The target is a DUF4377 domain-containing protein from Sphingobacteriales bacterium UPWRP_1, and the sequence used may be just one domain of it. Its site is a stretch of beta strands and nearby loops, where a 75-residue minibinder is modelled pairing strand to strand. All structures and binding outcomes here are computed, not measured.

Target sequence: MLLWGCNIKSIVNIEGVETVNIACFVTENGELVINDAQSYQLLFSDTANCQNYTPPVIDFNEKTLLAKRTEVNGCYAFYTRSVNADTDDKIYIYEIIIQVGTAGCDTAKQIVNYNWVTVPKVPDKYDVVFKVTYK

Starting binder: VPLINVDGEWLTLEEFLEYLRERESRGALERIRPSFANGQLTVSFPGNREFSAPLSSDQTPIVERALEEIERQLA

Folding the sequences together gives this model.
């Protein structure tokens, strides 16, 4: 007899995930977890593309900034974003679901998105894992 | 040529901009926030959903002007 409910439920949806409009393409092609204002400011000072850009103000006492650079080729793309915590493994899972459309334009083009979100401050013992799903 | 799908209907650029203006007059822009950067039109929807599409060079000035007008009208 398996105790179905005893060892399975460790996944918690994180509320307060908010998309942030950051209109500058930074140079790094990767995954970012930014927990302080100094790292945030440095991120924009390391690229020529951001020299005249003033990023939005973020309160890093209360929030963590996450980003995952994604590239697709198509006519348009839809993004659905969520963050869940696995309390057993001590991880936050930032999931990005991407649906790419290939109709509605003459020529498919590269579509780049950094998927910037703020979440309530990630606890020190937790790591952040990024998961991208293409549909 | 349609540019964006909204609630199951494909809209041209002009139809999409008119849709945004109609939504603004009824407070809809609190839920739908368009922006343009790096040759891409981005529209954010409730529920952490986002639409992105690249624009052609002839569409870019039209979209930039329309978004500037919308931004000027917002408090």
């Amino acid at each position: 007899m398996l105790l179905w409910g005893c060892n399975i439920k460790s996944i918690v949806n994180i509320e307060g995930v908010e998309t942030v409009n950051i209109a500058c393409f930074v140079t790094e092609n990767g995954e970012l977890v930014i927990n302080d204002a100094q790292s945030y400011q440095l991120l924009f000072s390391d690229t020529a593309n951001c020299q005249n850009y003033t990023p939005p103000v973020i309160d890093f006492n209360e929030k963590t900034l996450l980003a995952k650079r994604t590239e697709v080729n198509g006519c348009y793309a839809f993004y659905t974003r969520s963050v869940n915590a696995d309390t057993d493994d001590k991880i936050y899972i930032y999931e990005i679901i991407i649906q790419v459309g290939t109709a509605g334009c003459d020529t498919a083009k590269q579509i780049v998105n950094y998927n910037w979100v703020t979440v309530p401050k990630v606890p020190d013992k937790y790591d952040v894992v990024f998961k991208v799903t293409y549909k | 040529v349609p540019l964006i799908n909204v609630d199951g209907e494909w809209l041209t650029l002009e139809e999409f901009l008119e849709y945004l203006r109609e939504r603004e007059s009824r407070g809809a822009l609190e839920r739908i926030r368009p922006s343009f950067a790096n040759g891409q039109l981005t529209v954010s929807f409730p529920g952490n959903r986002e639409f992105s599409a690249p624009l052609s060079s002839d569409q870019t000035p039209i979209v930039e002007r329309a978004l500037e007008e919308i931004e000027r009208q917002l408090a």

Mutations are always in the binder, and each variant is built on the running best and compared with it.

The first variant is N38->T + N48->E + F51->I. Loop residue N38 hydrogen-bonds to the backbone of the target's A23 and touches its F25. N48, in another loop, meets the target's V17 and R81, while F51, on the pairing strand, rests against its Y76 and F78. Predicted affinity decreases sharply. No reliable pose emerges, so the loss cannot be traced to any one mutation.

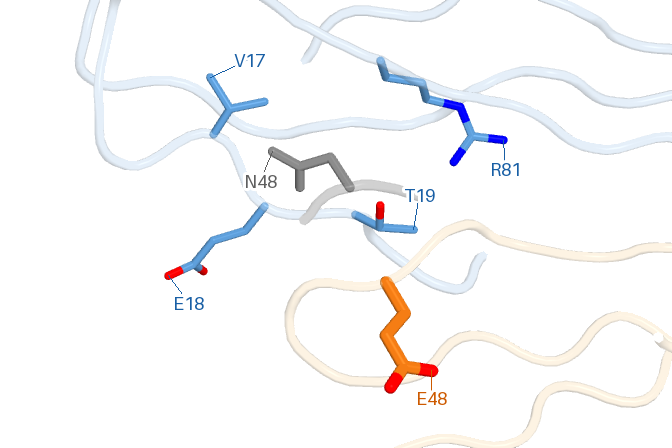
N48->E, overlaid on the earlier design's pose near target V17, T19 and R81, with the old side chain gray, the new one orange and target residues blue. The close-ups each come from a single predicted structure, whose polar contacts are dashed; the discussion ignores those that don't recur across predictions.

Next comes E30->D + S52->V. E30 lies in a loop without steady target contact, and S52 makes only a backbone hydrogen bond to the target's A77. The pair is predicted to strengthen binding and becomes the running best. V52 keeps that bond and adds packing against the target's Y79 and I111, while D30 stays out of contact. Valine suits strands and can cover nonpolar surface that serine leaves bare, making it the likelier contributor.

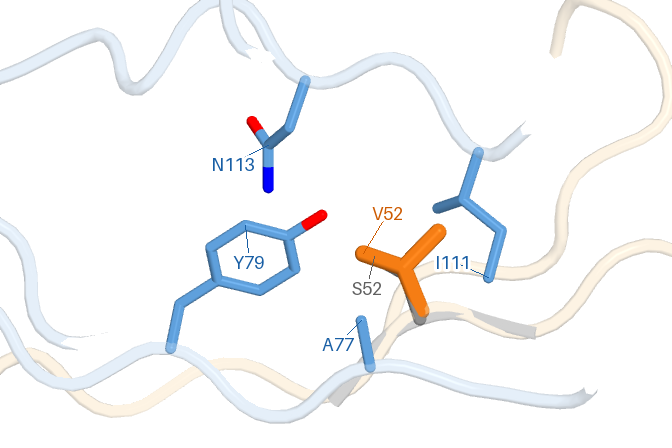
S52->V beside target A77, Y79 and I111.

A53->F + P54->F changes the end of the pairing strand, where A53 touches the target's Y76 and P54 its K109 and I111. This is a much poorer predicted binder. Both rings find contacts, with F54 also reaching the target's C75 and C105, but the binder's A37 and N38 lose their hold on target A23. The added bulk may shift the binder, trading established contacts for new ones.

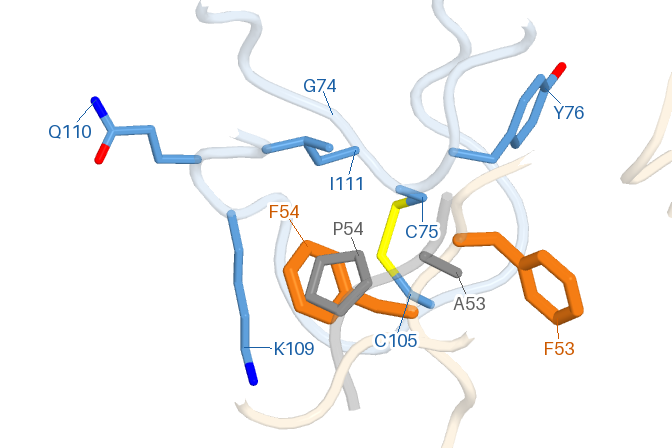
A53->F + P54->F among target C75, Y76, C105, K109 and I111.

N38->A + F51->I alters the asparagine at the target's A23 and F25 and the ring at its Y76 and F78. The variant is predicted to bind more weakly. A38 still touches F25 but loses the hydrogen bond, and I51 reaches F78 but not Y76. Either loss could explain the result.

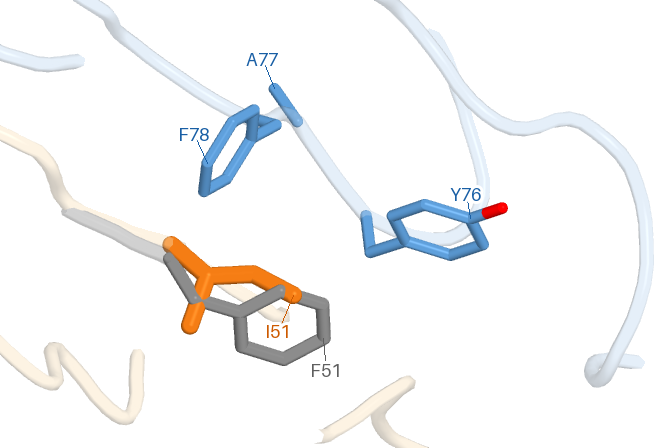
F51->I next to target Y76 and F78.

V52->S + A75->Q removes the valine lying against the target's Y79 and I111 and changes a loop alanine with no steady contact. Predicted affinity decreases. S52 retains just its backbone bond, and Q75 gains nothing. Valine has now outperformed serine alongside different partner mutations, which suggests that its packing matters.

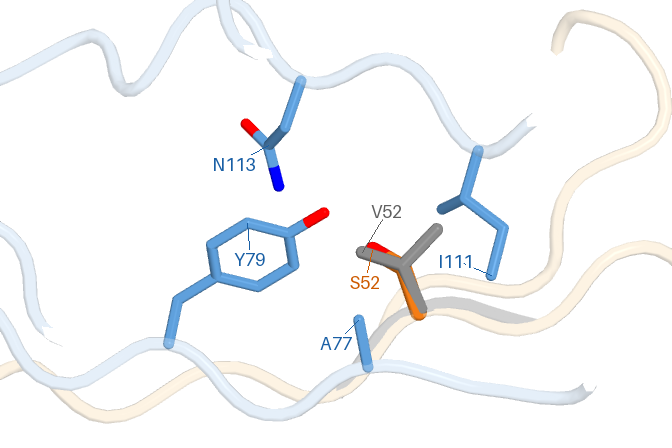
V52->S near target A77, Y79 and I111.

In N48->D + A53->S, the outgoing asparagine packs and hydrogen-bonds with the target's V17 and R81, and the alanine touches its Y76. The change is predicted to weaken binding greatly. D48 keeps only the backbone bond to R81, while S53 trades Y76 for a hydrogen bond to the backbone of target C75. Aspartate lacks asparagine's side-chain donor, which may cost it the V17 bond, though the serine could share the blame.

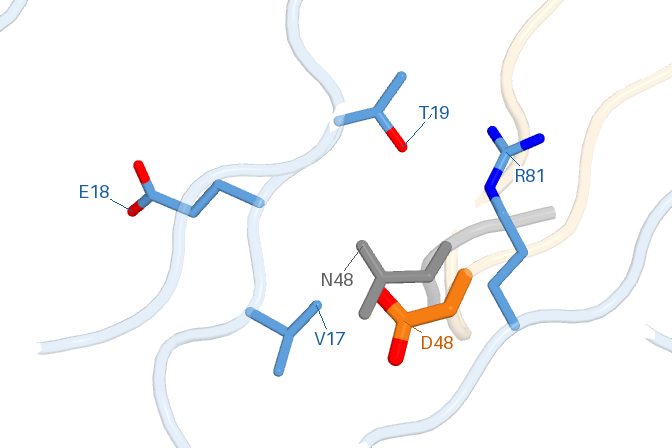
N48->D by target V17, T19 and R81.

S35->G + F51->L replaces a strand serine that grazes the target's N21, along with the ring against its Y76 and F78. Predicted affinity is essentially unchanged, and the running best stays. G35 makes no steady contact, but L51 touches both aromatics. Leucine branches farther from the backbone than isoleucine, perhaps letting it mimic phenylalanine more closely.

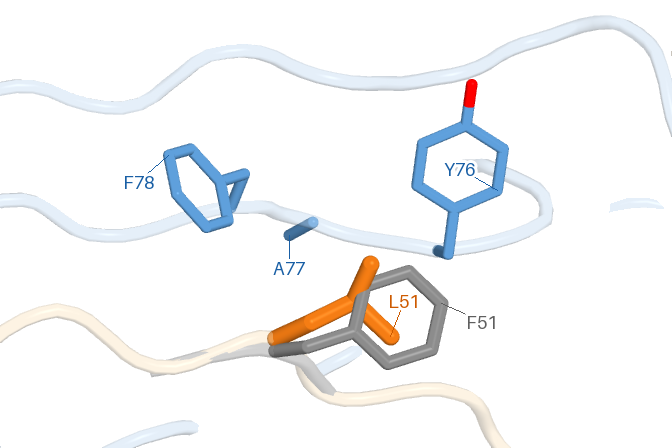
F51->L against target Y76 and F78.

L17->I + E50->D pairs a helix residue that has no steady contact with one on the pairing strand. E50 forms a backbone bond with the target's Y79, a salt bridge with its R81 and a hydrogen bond with its N113. The variant is a better predicted binder, and both mutations carry forward. D50 gives up N113 but keeps the backbone bond and salt bridge and packs against Y79, while the binder's R49 gains contact with target T80. The shorter acid may seat the strand more snugly, although an indirect effect of I17 is possible.

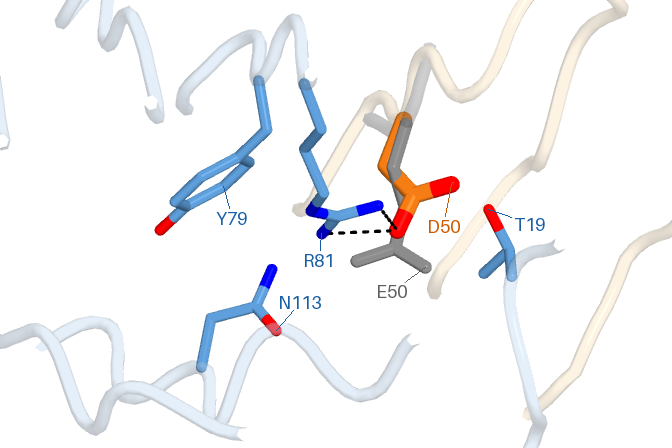
E50->D with target Y79, R81 and N113.

R49->I + D50->F swaps out the arginine on the target's T80 and the aspartate paired with its R81. Predicted affinity falls steeply. I49 only brushes the target, and F50 touches the target's T19, Y79, R81 and N113 but cannot form a salt bridge. Nonpolar contact seems a poor substitute for these charged residues.

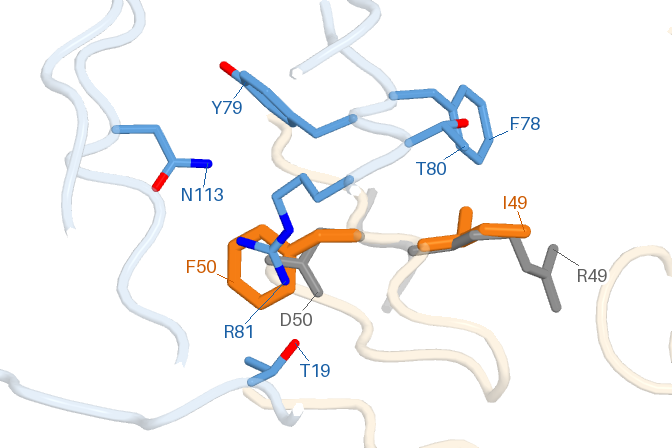
R49->I + D50->F around target Y79, T80 and R81.

P2->W + V52->I changes a proline skimming the target's G104 and the valine on its Y79 and I111. The pair is predicted to weaken binding. Yet W2 gains a backbone bond to G104, and I52 keeps valine's contacts while adding target N113. Apart from the binder's Q40 slipping off I111, the contacts offer little explanation.

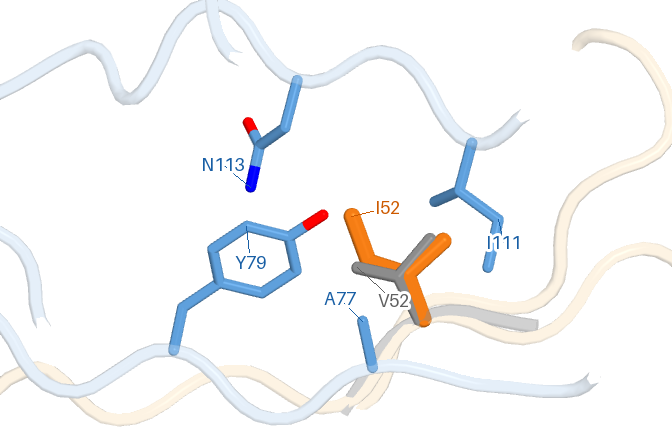
V52->I beside target Y79, I111 and N113.

S35->L + D50->V replaces the serine near the target's N21 and the acid facing its R81. The result is predicted to bind far more weakly. No dependable pose is found. Valine cannot supply the salt bridge, a plausible cause, but the larger L35 may also interfere.

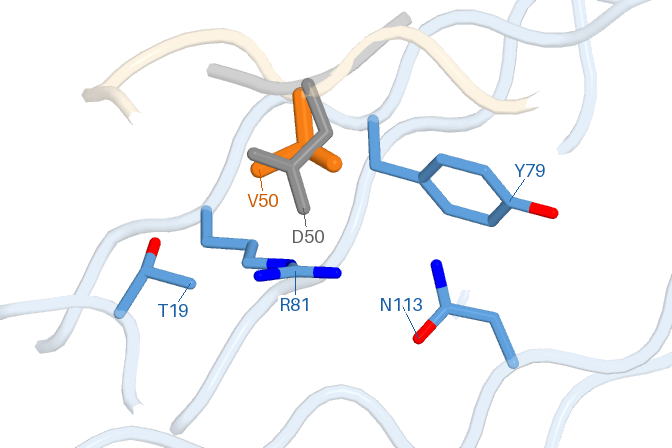
D50->V, with target Y79, R81 and N113.

In E24->A + Q40->F + G47->Q, helix residue E24 has no steady contact and loop residue G47 grazes the target's R81. Q40, on a strand, packs against the target's I111 and hydrogen-bonds to the backbone of its V112. Predicted affinity increases, and all three join the running best. F40 loses the hydrogen bond but spans the target's F25 and I111, while the other two gain no contacts. The ring suits these nonpolar neighbours, but this variant cannot assign it the credit.

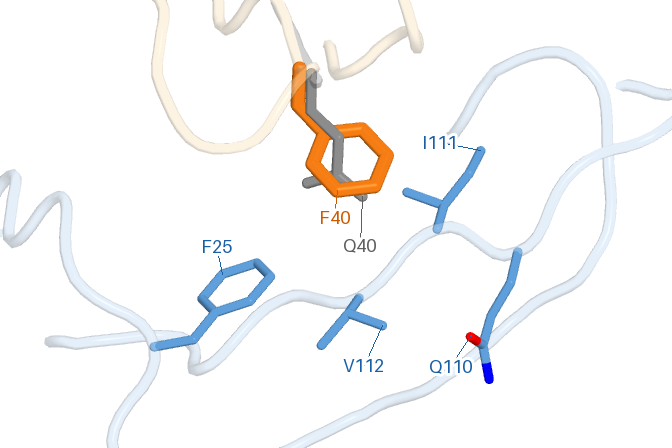
Q40->F near target F25, I111 and V112.

L3->V + N5->M alters the binder's first strand, where L3 lightly touches the target's G104 and N5 packs against its F78. This is a poorer predicted binder. V3 makes only glancing contacts and M5 no steady ones, so losing the asparagine's fit against F78 may be responsible.

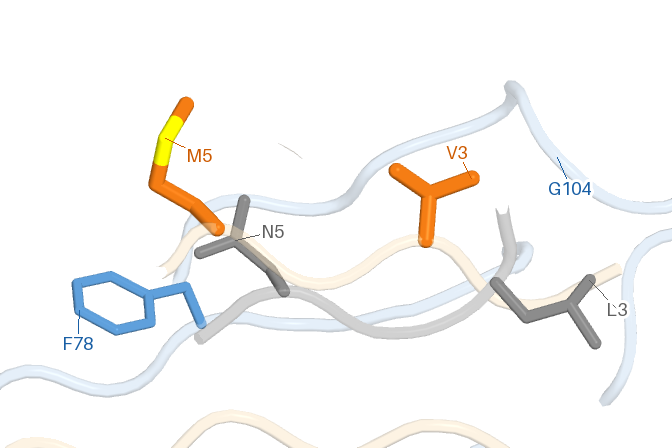
L3->V + N5->M near target F78 and G104.

F40->Q + T60->S removes the ring from the target's F25 and I111 and changes a helix threonine without steady contact. Predicted binding holds about level, so neither is kept. Q40 loses F25 but recovers its bond to target V112, apparently an even trade.

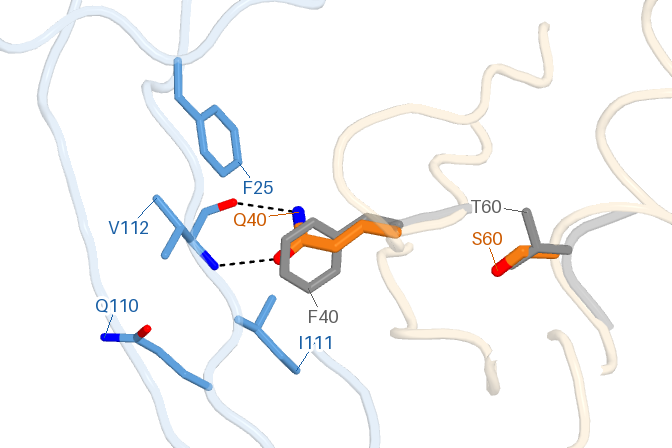
F40->Q + T60->S, viewed at target F25, I111 and V112.

F40->Q + S57->A removes the same ring, this time with a loop serine that lacks steady contact. The variant is predicted to bind about as tightly and is not adopted. Q40 again meets the target's I111 and V112. The two reversions suggest that the earlier gain owes more to A24 or Q47 than to F40, for reasons the contacts do not reveal.

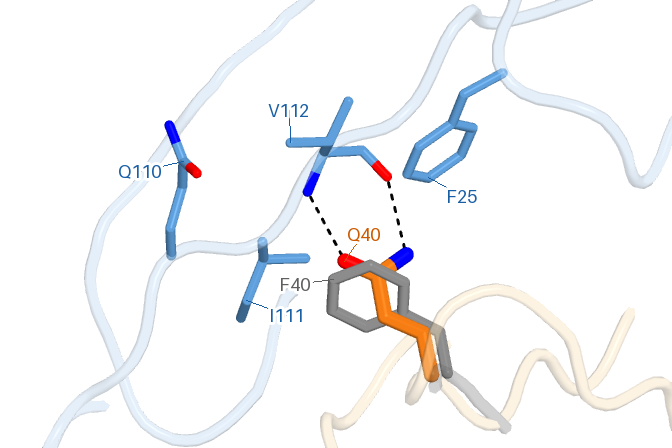
F40->Q by target F25, I111 and V112.

A37->K + D50->Q changes the alanine against the target's A23 and the aspartate bridging to its R81. Predicted affinity decreases. Q50 hydrogen-bonds to the target's R81 and N113 but has no charge for a salt bridge. K37 hardly meets A23, and neighbouring N38 loses its contacts, so both the missing charge and the longer lysine may contribute.

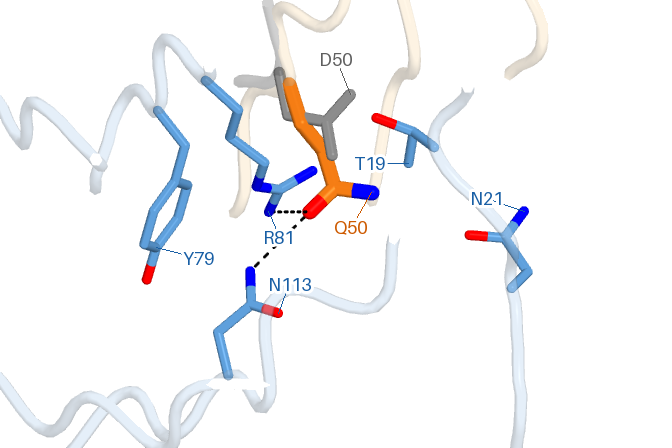
D50->Q facing target Y79, R81 and N113.

The best design overall carries L17->I + E24->A + E30->D + Q40->F + G47->Q + E50->D + S52->V. It is predicted to bind far more tightly than the start, with a confidently modelled interface.

Final binder: VPLINVDGEWLTLEEFIEYLRERASRGALDRIRPSFANGFLTVSFPQNRDFVAPLSSDQTPIVERALEEIERQLA

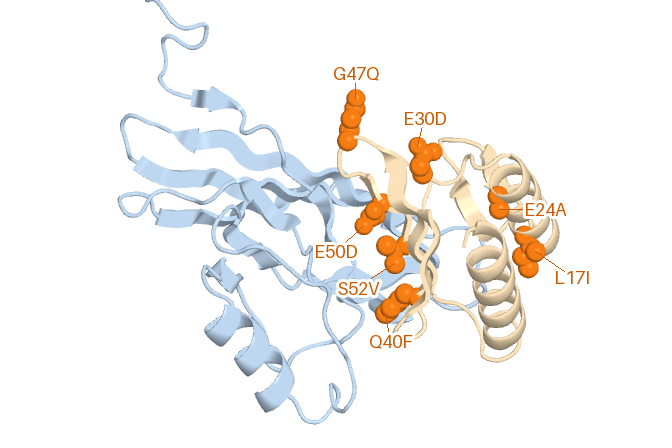
The whole final complex, with the target pale blue, the binder pale orange and side chains that differ from the start as orange spheres.

For this target, the predictions favor a binder strand that pairs with the target's A77 and Y79 through positions 52 and 50. Position 50 does best with an acid, preferably aspartate, facing target R81, and position 52 with valine against target Y79 and I111. Phenylalanine or leucine at 51 covers the target's Y76 and F78, while position 40 accepts phenylalanine or glutamine.

Around that core, the predictions favor keeping the binder's N38 and N48 for their hydrogen bonds to the target backbone, N5 and R49 for their packing, and compact A37, A53 and P54. They disfavor an uncharged residue at 50, isoleucine at 51, acids at 48 and bulky rings at 53 and 54, though each was tried only alongside other mutations. Extra contacts alone do not ensure tighter predicted binding, especially when existing ones are lost.